Interviewer: What surface of the target, a nonstructural protein, does this nanobody cover?

Designer: A helical face with both hydrophobic and charged side chains, along with a nearby strand and short helix. All structures and outcomes here are computed predictions and may not reflect real binding.

Interviewer: The target sequence is MKYFVFAIRDAKVGFMAPTVEQNAPSAVRNFEHAVQNSFSLMNSHPGDYDLYQIGTFDSDSGEIEKQLPEHLCSASDIVR

The starting nanobody is EVQLVESGGGLVQAGGSLRLSCVASGITISDDLMAWYRQPPGNERDWVATILDDRTFYADSVKGRFTVSRDNAKNTLYLQMNSLEPEDTATYYCWDLDDNIWGQGTLVTVSS

Backbone model:
């Protein structure tokens, strides 16, 4: 089964630890939920955080394939 | 019967515009996580846009040119496509992720 690998980029630090989701809309929904946490840095400093798709993961073979990071959304589009 | 039906595709010259519709029947899409995907000839389906409540998100390749919207009264999802390029040629699909239902697709061909 093919999964996608996502990571949040912190403009001050670099990419945070990646996660695996079945599709981009699901990753966007999970990111939106995390950004709306009023105690998180993503809520208070939304200009510093962006969600990217960075690869694929095949759960049958265990293979990971990288891709050029594709921007999906910005935390500043969520916190308004 | 539960289904999503896309329409509005066709042949258009580069720089032109099209509006795609995705009409839902048998389900209500008003609060669902919905997305548009496209499949260029000979390639995999690529994410185009997502709507979550009143928020919209776009792939970089279409940002500023495409607008997704939803009309809850008509139970319909729209994709307004402007400034079309030949690279936008694909079959376009709507997806209701909450109900896990795909439409059949509508073909968009952009000529030079």
């Amino acid at each position: 089964m093919k999964y996608f690998v996502f990571a949040i980029r912190d403009a001050k630090v670099g990419f945070m630890a990646p996660t695996v989701e079945q599709n981009a809309p699901s990753a966007v929904r999970n990111f939106e939920h995390a950004v709306q946490n009023s105690f998180s840095l993503m809520n208070s400093h939304p200009g510093d955080y962006d969600l990217y798709q960075i690869g694929t993961f095949d759960s049958d073979s265990g293979e990971i394939e990288k891709q050029l990071p594709e921007h999906l959304c910005s935390a500043s589009d969520i916190v308004r | 019967e539960v289904q999503l039906v896309e329409s509005g595709g066709g042949l258009v010259q580069a720089g032109g515009s099209l509006r795609l519709s995705c009409v839902a029947s048998g389900i209500t899409i008003s609060d669902d996580l919905m997305a548009w995907y496209r499949q260029p000839p000979g390639n995999e389906r690529d994410w185009v846009a997502t709507i979550l409540d009143d928020r919209t998100f776009y792939a970089d390749s279409v940002k500023g040119r495409f607008t997704v919207s939803r009309d809850n009264a008509k139970n319909t999802l729209y994709l307004q496509m402007n400034s079309l390029e030949p690279e936008d040629t694909a079959t376009y699909y709507c997806w209701d992720l909450d109900d896990n239902i795909w439409g059949q697709g509508t073909l968009v061909t952009v000529s030079s």

Numbering is sequential along each chain. What does the first variant, Leu33Phe with Asp98Gly, do?

Designer: It is predicted to impair binding severely against the starting design, our reference. The binder's Leu33, in CDR1, rests on target Pro25 and Arg29, while Asp98, in CDR3, forms a salt bridge with Arg29. The variant has no reliable pose.

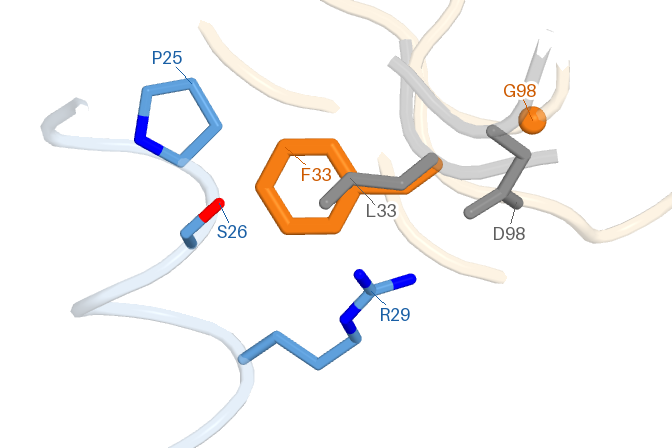
Leu33Phe and Asp98Gly, overlaid on the reference pose near target Pro25 and Arg29, with old side chains gray, new ones orange and target residues blue. Here and below, any dashes link polar atoms that lie close in one sampled model; the text goes by what most predictions agree on, which may be fewer bonds.

Interviewer: And Leu33Phe alone?

Designer: That too is predicted to impair binding greatly, with an uncertain pose even though Asp98 remains. A rigid ring may fit poorly against target Pro25 and Arg29.

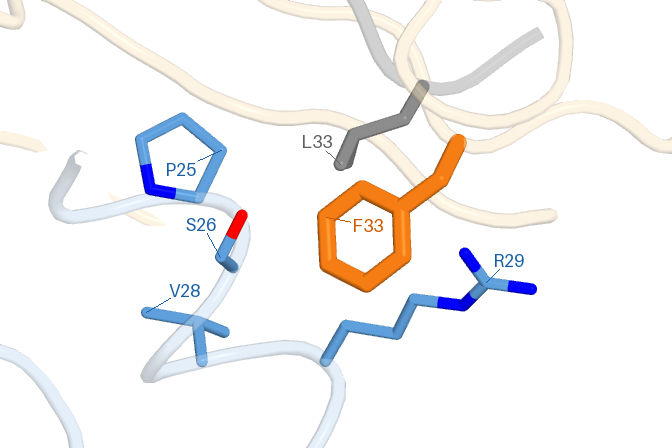
Leu33Phe beside target Pro25, Val28 and Arg29.

Interviewer: What about Phe57Ile, in CDR2?

Designer: Binding is predicted to be badly impaired. The original ring covers target Val28, Cys73 and Ile78, and the variant cannot be placed reliably. Isoleucine is probably too small to span that hydrophobic patch.

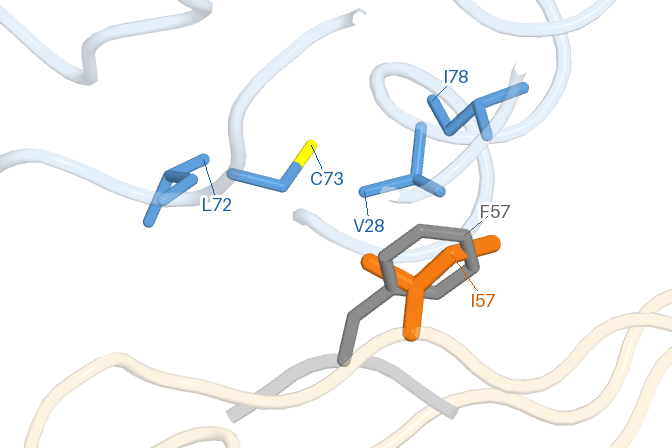
Phe57Ile near target Val28, Cys73 and Ile78.

Interviewer: How do Thr50Ser and Arg55Tyr fare together?

Designer: They are predicted to impair binding. In CDR2, Thr50 touches target Pro25 and Arg55 pairs with target Glu32. The mutations remove a methyl group and a charge, leaving the pose uncertain, and either could be responsible.

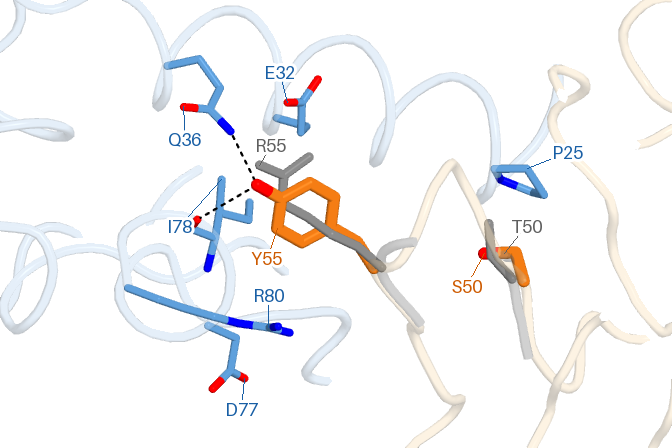
Thr50Ser and Arg55Tyr with target Pro25, Glu32 and Ile78.

Interviewer: And Arg55Lys?

Designer: This is predicted to improve binding, and it becomes the reference. Arginine's salt bridge with target Glu32 gives way to lysine lying against Ile78. Its slim chain may suit that hydrophobic neighbor while keeping a positive charge nearby.

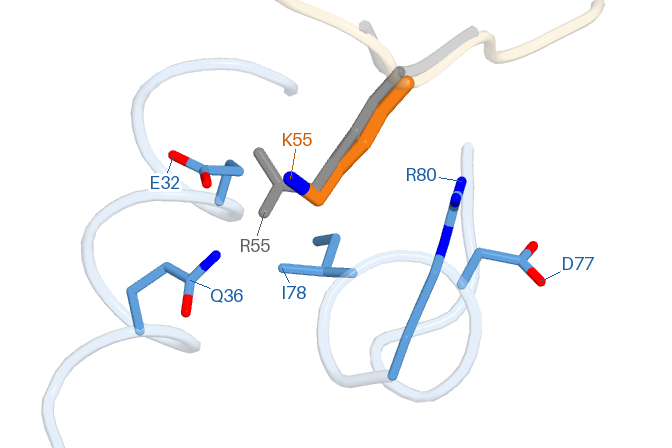
Arg55Lys near target Glu32 and Ile78.

Interviewer: What happens next door, with Asp54Tyr?

Designer: The prediction is strongly impaired binding. Aspartate only grazes target Arg80, and tyrosine finds no lasting partner, so the contacts leave such a large effect unexplained.

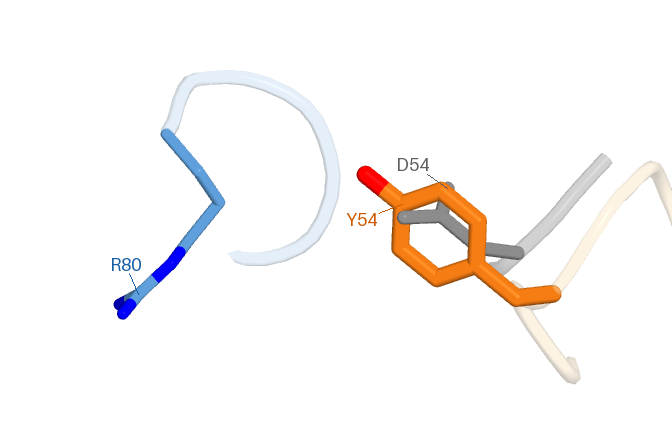
Asp54Tyr near target Arg80.

Interviewer: Staying in CDR2, what about Leu52Thr?

Designer: On this reference, it is predicted to impair binding sharply. Leucine lies against target Arg29 and Glu32, whereas the shorter, more polar threonine yields no dependable pose.

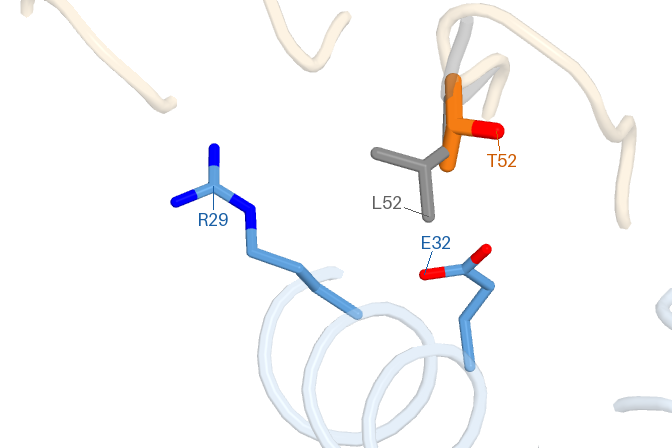
Leu52Thr, overlaid on the reference pose beside target Arg29 and Glu32.

Interviewer: What does Trp95Glu do in CDR3?

Designer: It is predicted to impair binding heavily. Tryptophan leans on target Asn23, but glutamate makes no stable contact, and the binder's Lys63 loses its hydrogen bond to target His71. The broad ring probably offers support that a small charged group cannot.

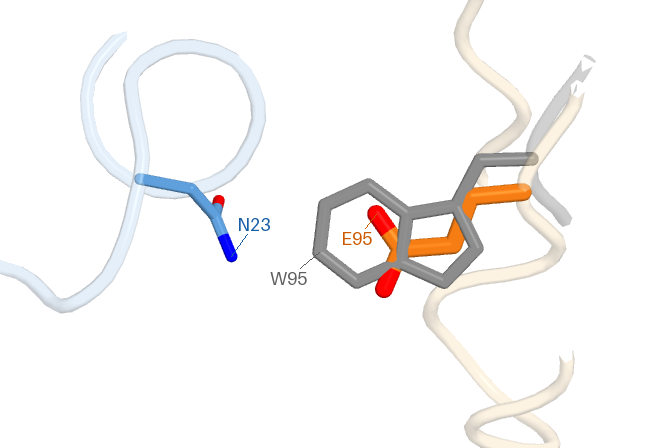
Trp95Glu beside target Asn23.

Interviewer: And Leu33Ser?

Designer: Predicted binding is greatly impaired, and the pose is unresolved. Serine presumably lacks the hydrocarbon bulk that leucine sets against target Pro25 and Arg29.

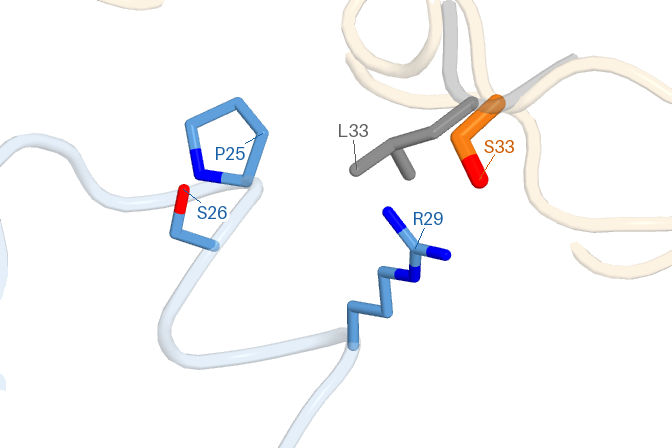
Leu33Ser near target Pro25 and Arg29.

Interviewer: How about Tyr58Val with Leu97Val?

Designer: The pair is predicted to improve binding, so both join the reference. Val97 keeps leucine's contact with target Pro25. In CDR2, Tyr58 brushes target His71 and Leu72, and Val58 only Leu72. In the framework, Asp60 now hydrogen-bonds to His71, while Lys63 leaves it for a salt bridge with target Asp77. Lys55 comes off Ile78. The interface may settle better, but neither mutation can be credited alone.

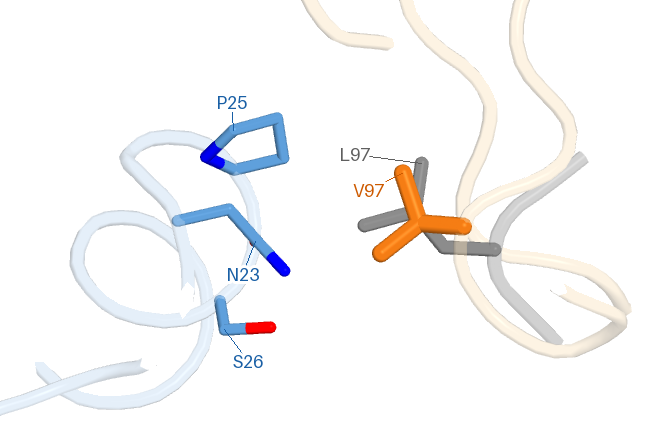
Leu97Val near target Asn23, Pro25 and Ser26.

Interviewer: What about Phe57Val?

Designer: It is predicted to impair binding substantially. Valine still touches target Val28 and Cys73 but misses Glu32 and Ile78. The binder's Leu52 also leaves Glu32, and Lys55 loses the salt bridge it makes there in this reference. Framework Trp47 gains contact with Val28, yet the ring's reach again seems necessary.

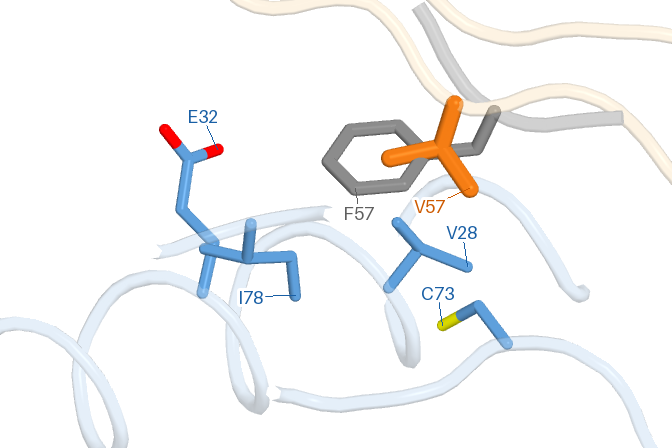
Phe57Val with target Val28, Glu32, Cys73 and Ile78.

Interviewer: And Leu33Met?

Designer: Expect severely impaired binding, according to the prediction. Methionine keeps leucine's partners, target Pro25 and Arg29, while the binder's Ala35 loses Pro25 and Trp47 gains Val28. Those small changes hardly explain it, though leucine's exact shape may matter.

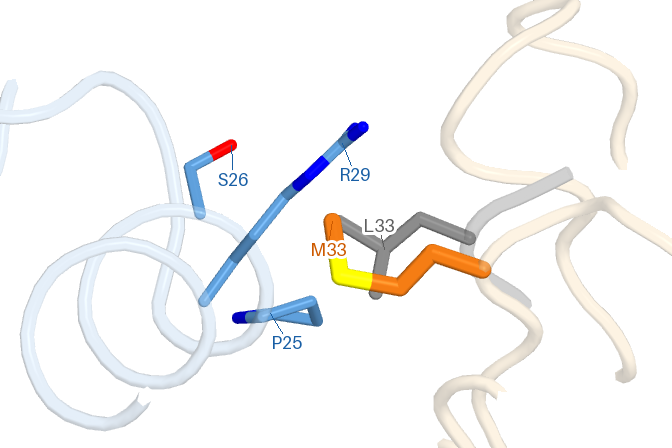
Leu33Met beside target Pro25 and Arg29.

Interviewer: What comes of Leu33Gln with Lys55His?

Designer: Together they are predicted to impair binding drastically. Gln33 hydrogen-bonds to the backbone of target Pro25 but leaves Arg29. His55 replaces the Glu32 salt bridge with hydrogen bonds to Glu32 and the Ile78 backbone. The pose moves, breaking the binder's Ala35 contact with Pro25, the Asp60 bond to His71 and the Lys63 bridge to Asp77. The new bonds apparently cannot compensate.

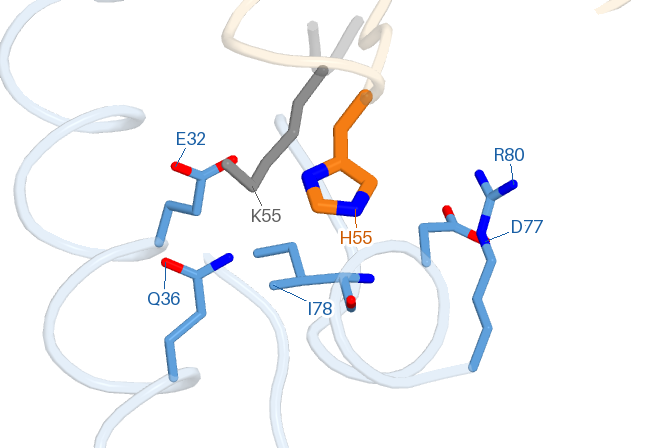
Lys55His near target Glu32 and Ile78.

Interviewer: And Thr50Ile?

Designer: Binding is predicted to improve, making this the reference. Isoleucine keeps threonine's contact with target Pro25 and adds Val28, probably filling hydrophobic space better. Lys55 regains Ile78. The gain comes despite the binder's Ala35 and Trp47 leaving Pro25, and its Asp46 approaching the similarly charged target Glu70.

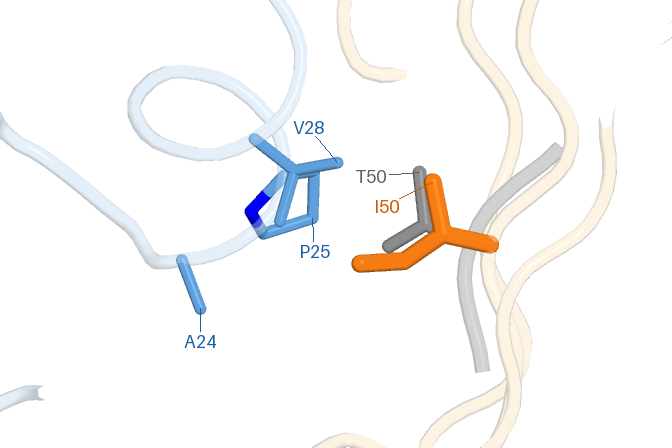
Thr50Ile beside target Ala24, Pro25 and Val28.

Interviewer: What does Val97Ala do?

Designer: It is predicted to impair binding. Valine touches target Pro25, whereas alanine seems too short to stay in contact.

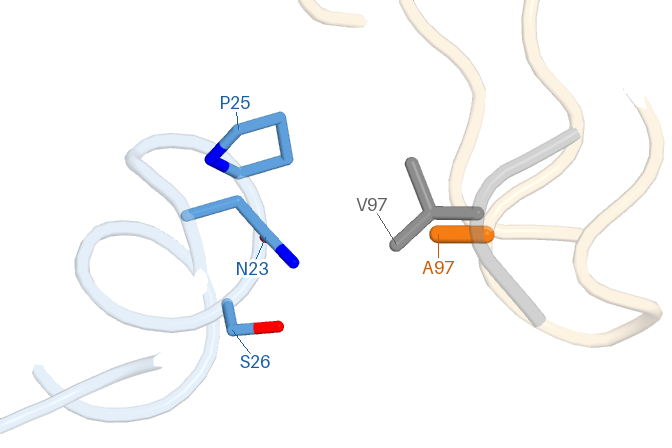
Val97Ala near target Asn23, Pro25 and Ser26.

Interviewer: How does Asp54Thr compare?

Designer: Predicted binding is essentially unchanged. Neither side chain consistently touches the target here, and the reference keeps aspartate.

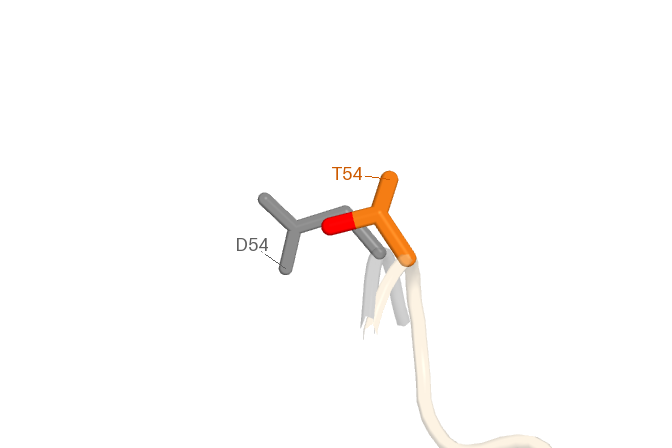
Asp54Thr, with no target residue close enough to be drawn.

Interviewer: And Val97Trp?

Designer: A large impairment of binding is predicted. Tryptophan gives up target Pro25, hydrogen-bonds to Ser26 and presses on Arg29. The binder's Leu52 and Asp98 both lose Arg29, and Lys63 loses Asp77. The bulky ring seems to displace established contacts.

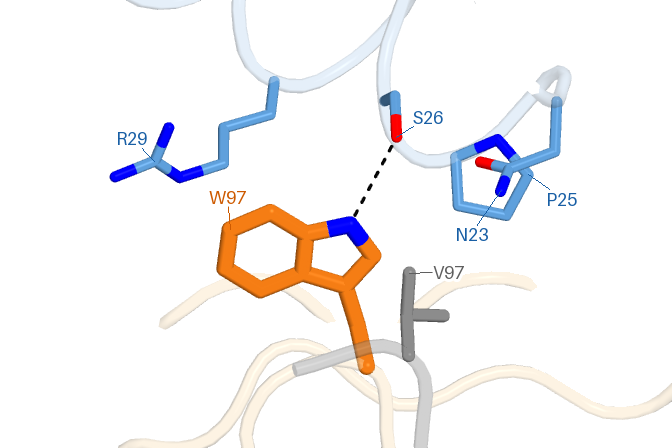
Val97Trp with target Pro25, Ser26 and Arg29.

Interviewer: What about Leu52Thr on the present reference?

Designer: This time it is predicted to improve binding, and it is kept. Threonine retains leucine's contacts with target Arg29 and Glu32 and adds a hydrogen bond to Glu32. The binder's Asp54 gains one to target Gln36, although it and Asp53 now sit near Glu32's negative charge. Since the earlier attempt, Tyr58Val, Leu97Val and Thr50Ile have come in, and they may steady the pose enough for threonine to work.

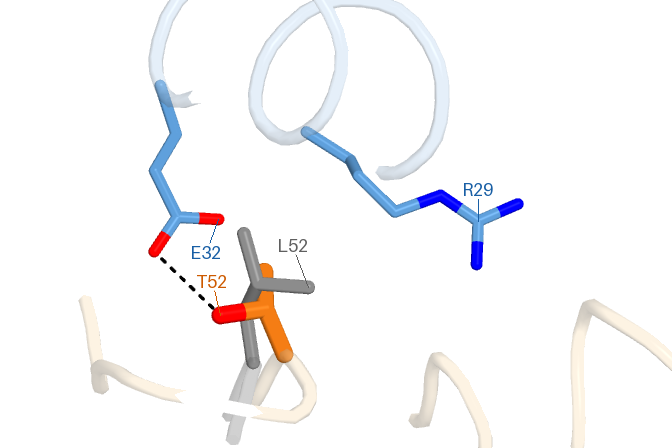
Leu52Thr beside target Arg29 and Glu32.

Interviewer: Which design is best overall?

Designer: That last one, carrying Thr50Ile, Leu52Thr, Arg55Lys, Tyr58Val and Leu97Val. It is predicted to bind far better than the start, with a confidently modelled interface.

Its sequence is EVQLVESGGGLVQAGGSLRLSCVASGITISDDLMAWYRQPPGNERDWVAIITDDKTFVADSVKGRFTVSRDNAKNTLYLQMNSLEPEDTATYYCWDVDDNIWGQGTLVTVSS

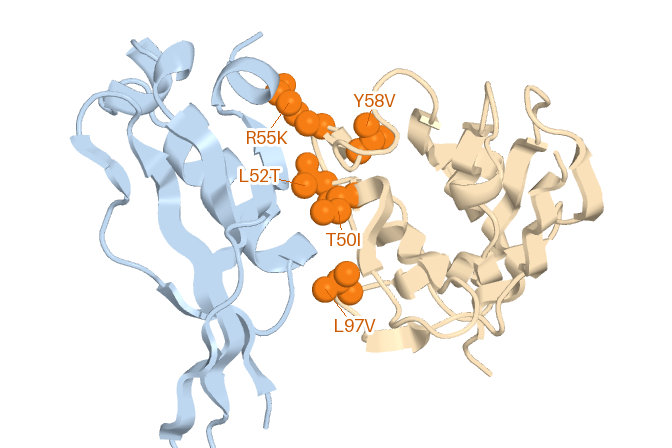
The final complex, with the target pale blue, the binder pale orange and side chains that differ from the start as orange spheres.

Interviewer: So what does this target want from a binder?

Designer: The predictions favor closely fitted hydrophobic side chains around target Pro25 and Val28: leucine at binder position 33, isoleucine at 50 and a medium-sized one such as valine at 97. They favor aromatic rings at 57, spanning target Val28, Cys73 and Ile78, and at 95, against Asn23.

Around that core, they favor lysine at 55, near target Glu32 and Ile78, and threonine at 52, though only with the other mutations in place. The binder's Asp98, Asp60 and Lys63 supply polar partners for target Arg29, His71 and Asp77, but none is tested alone.

The predictions argue against replacing Leu33, shrinking Phe57, putting glutamate at 95 or alanine at 97, placing a bulky ring at 54 or 97, and trading established contacts for new hydrogen bonds.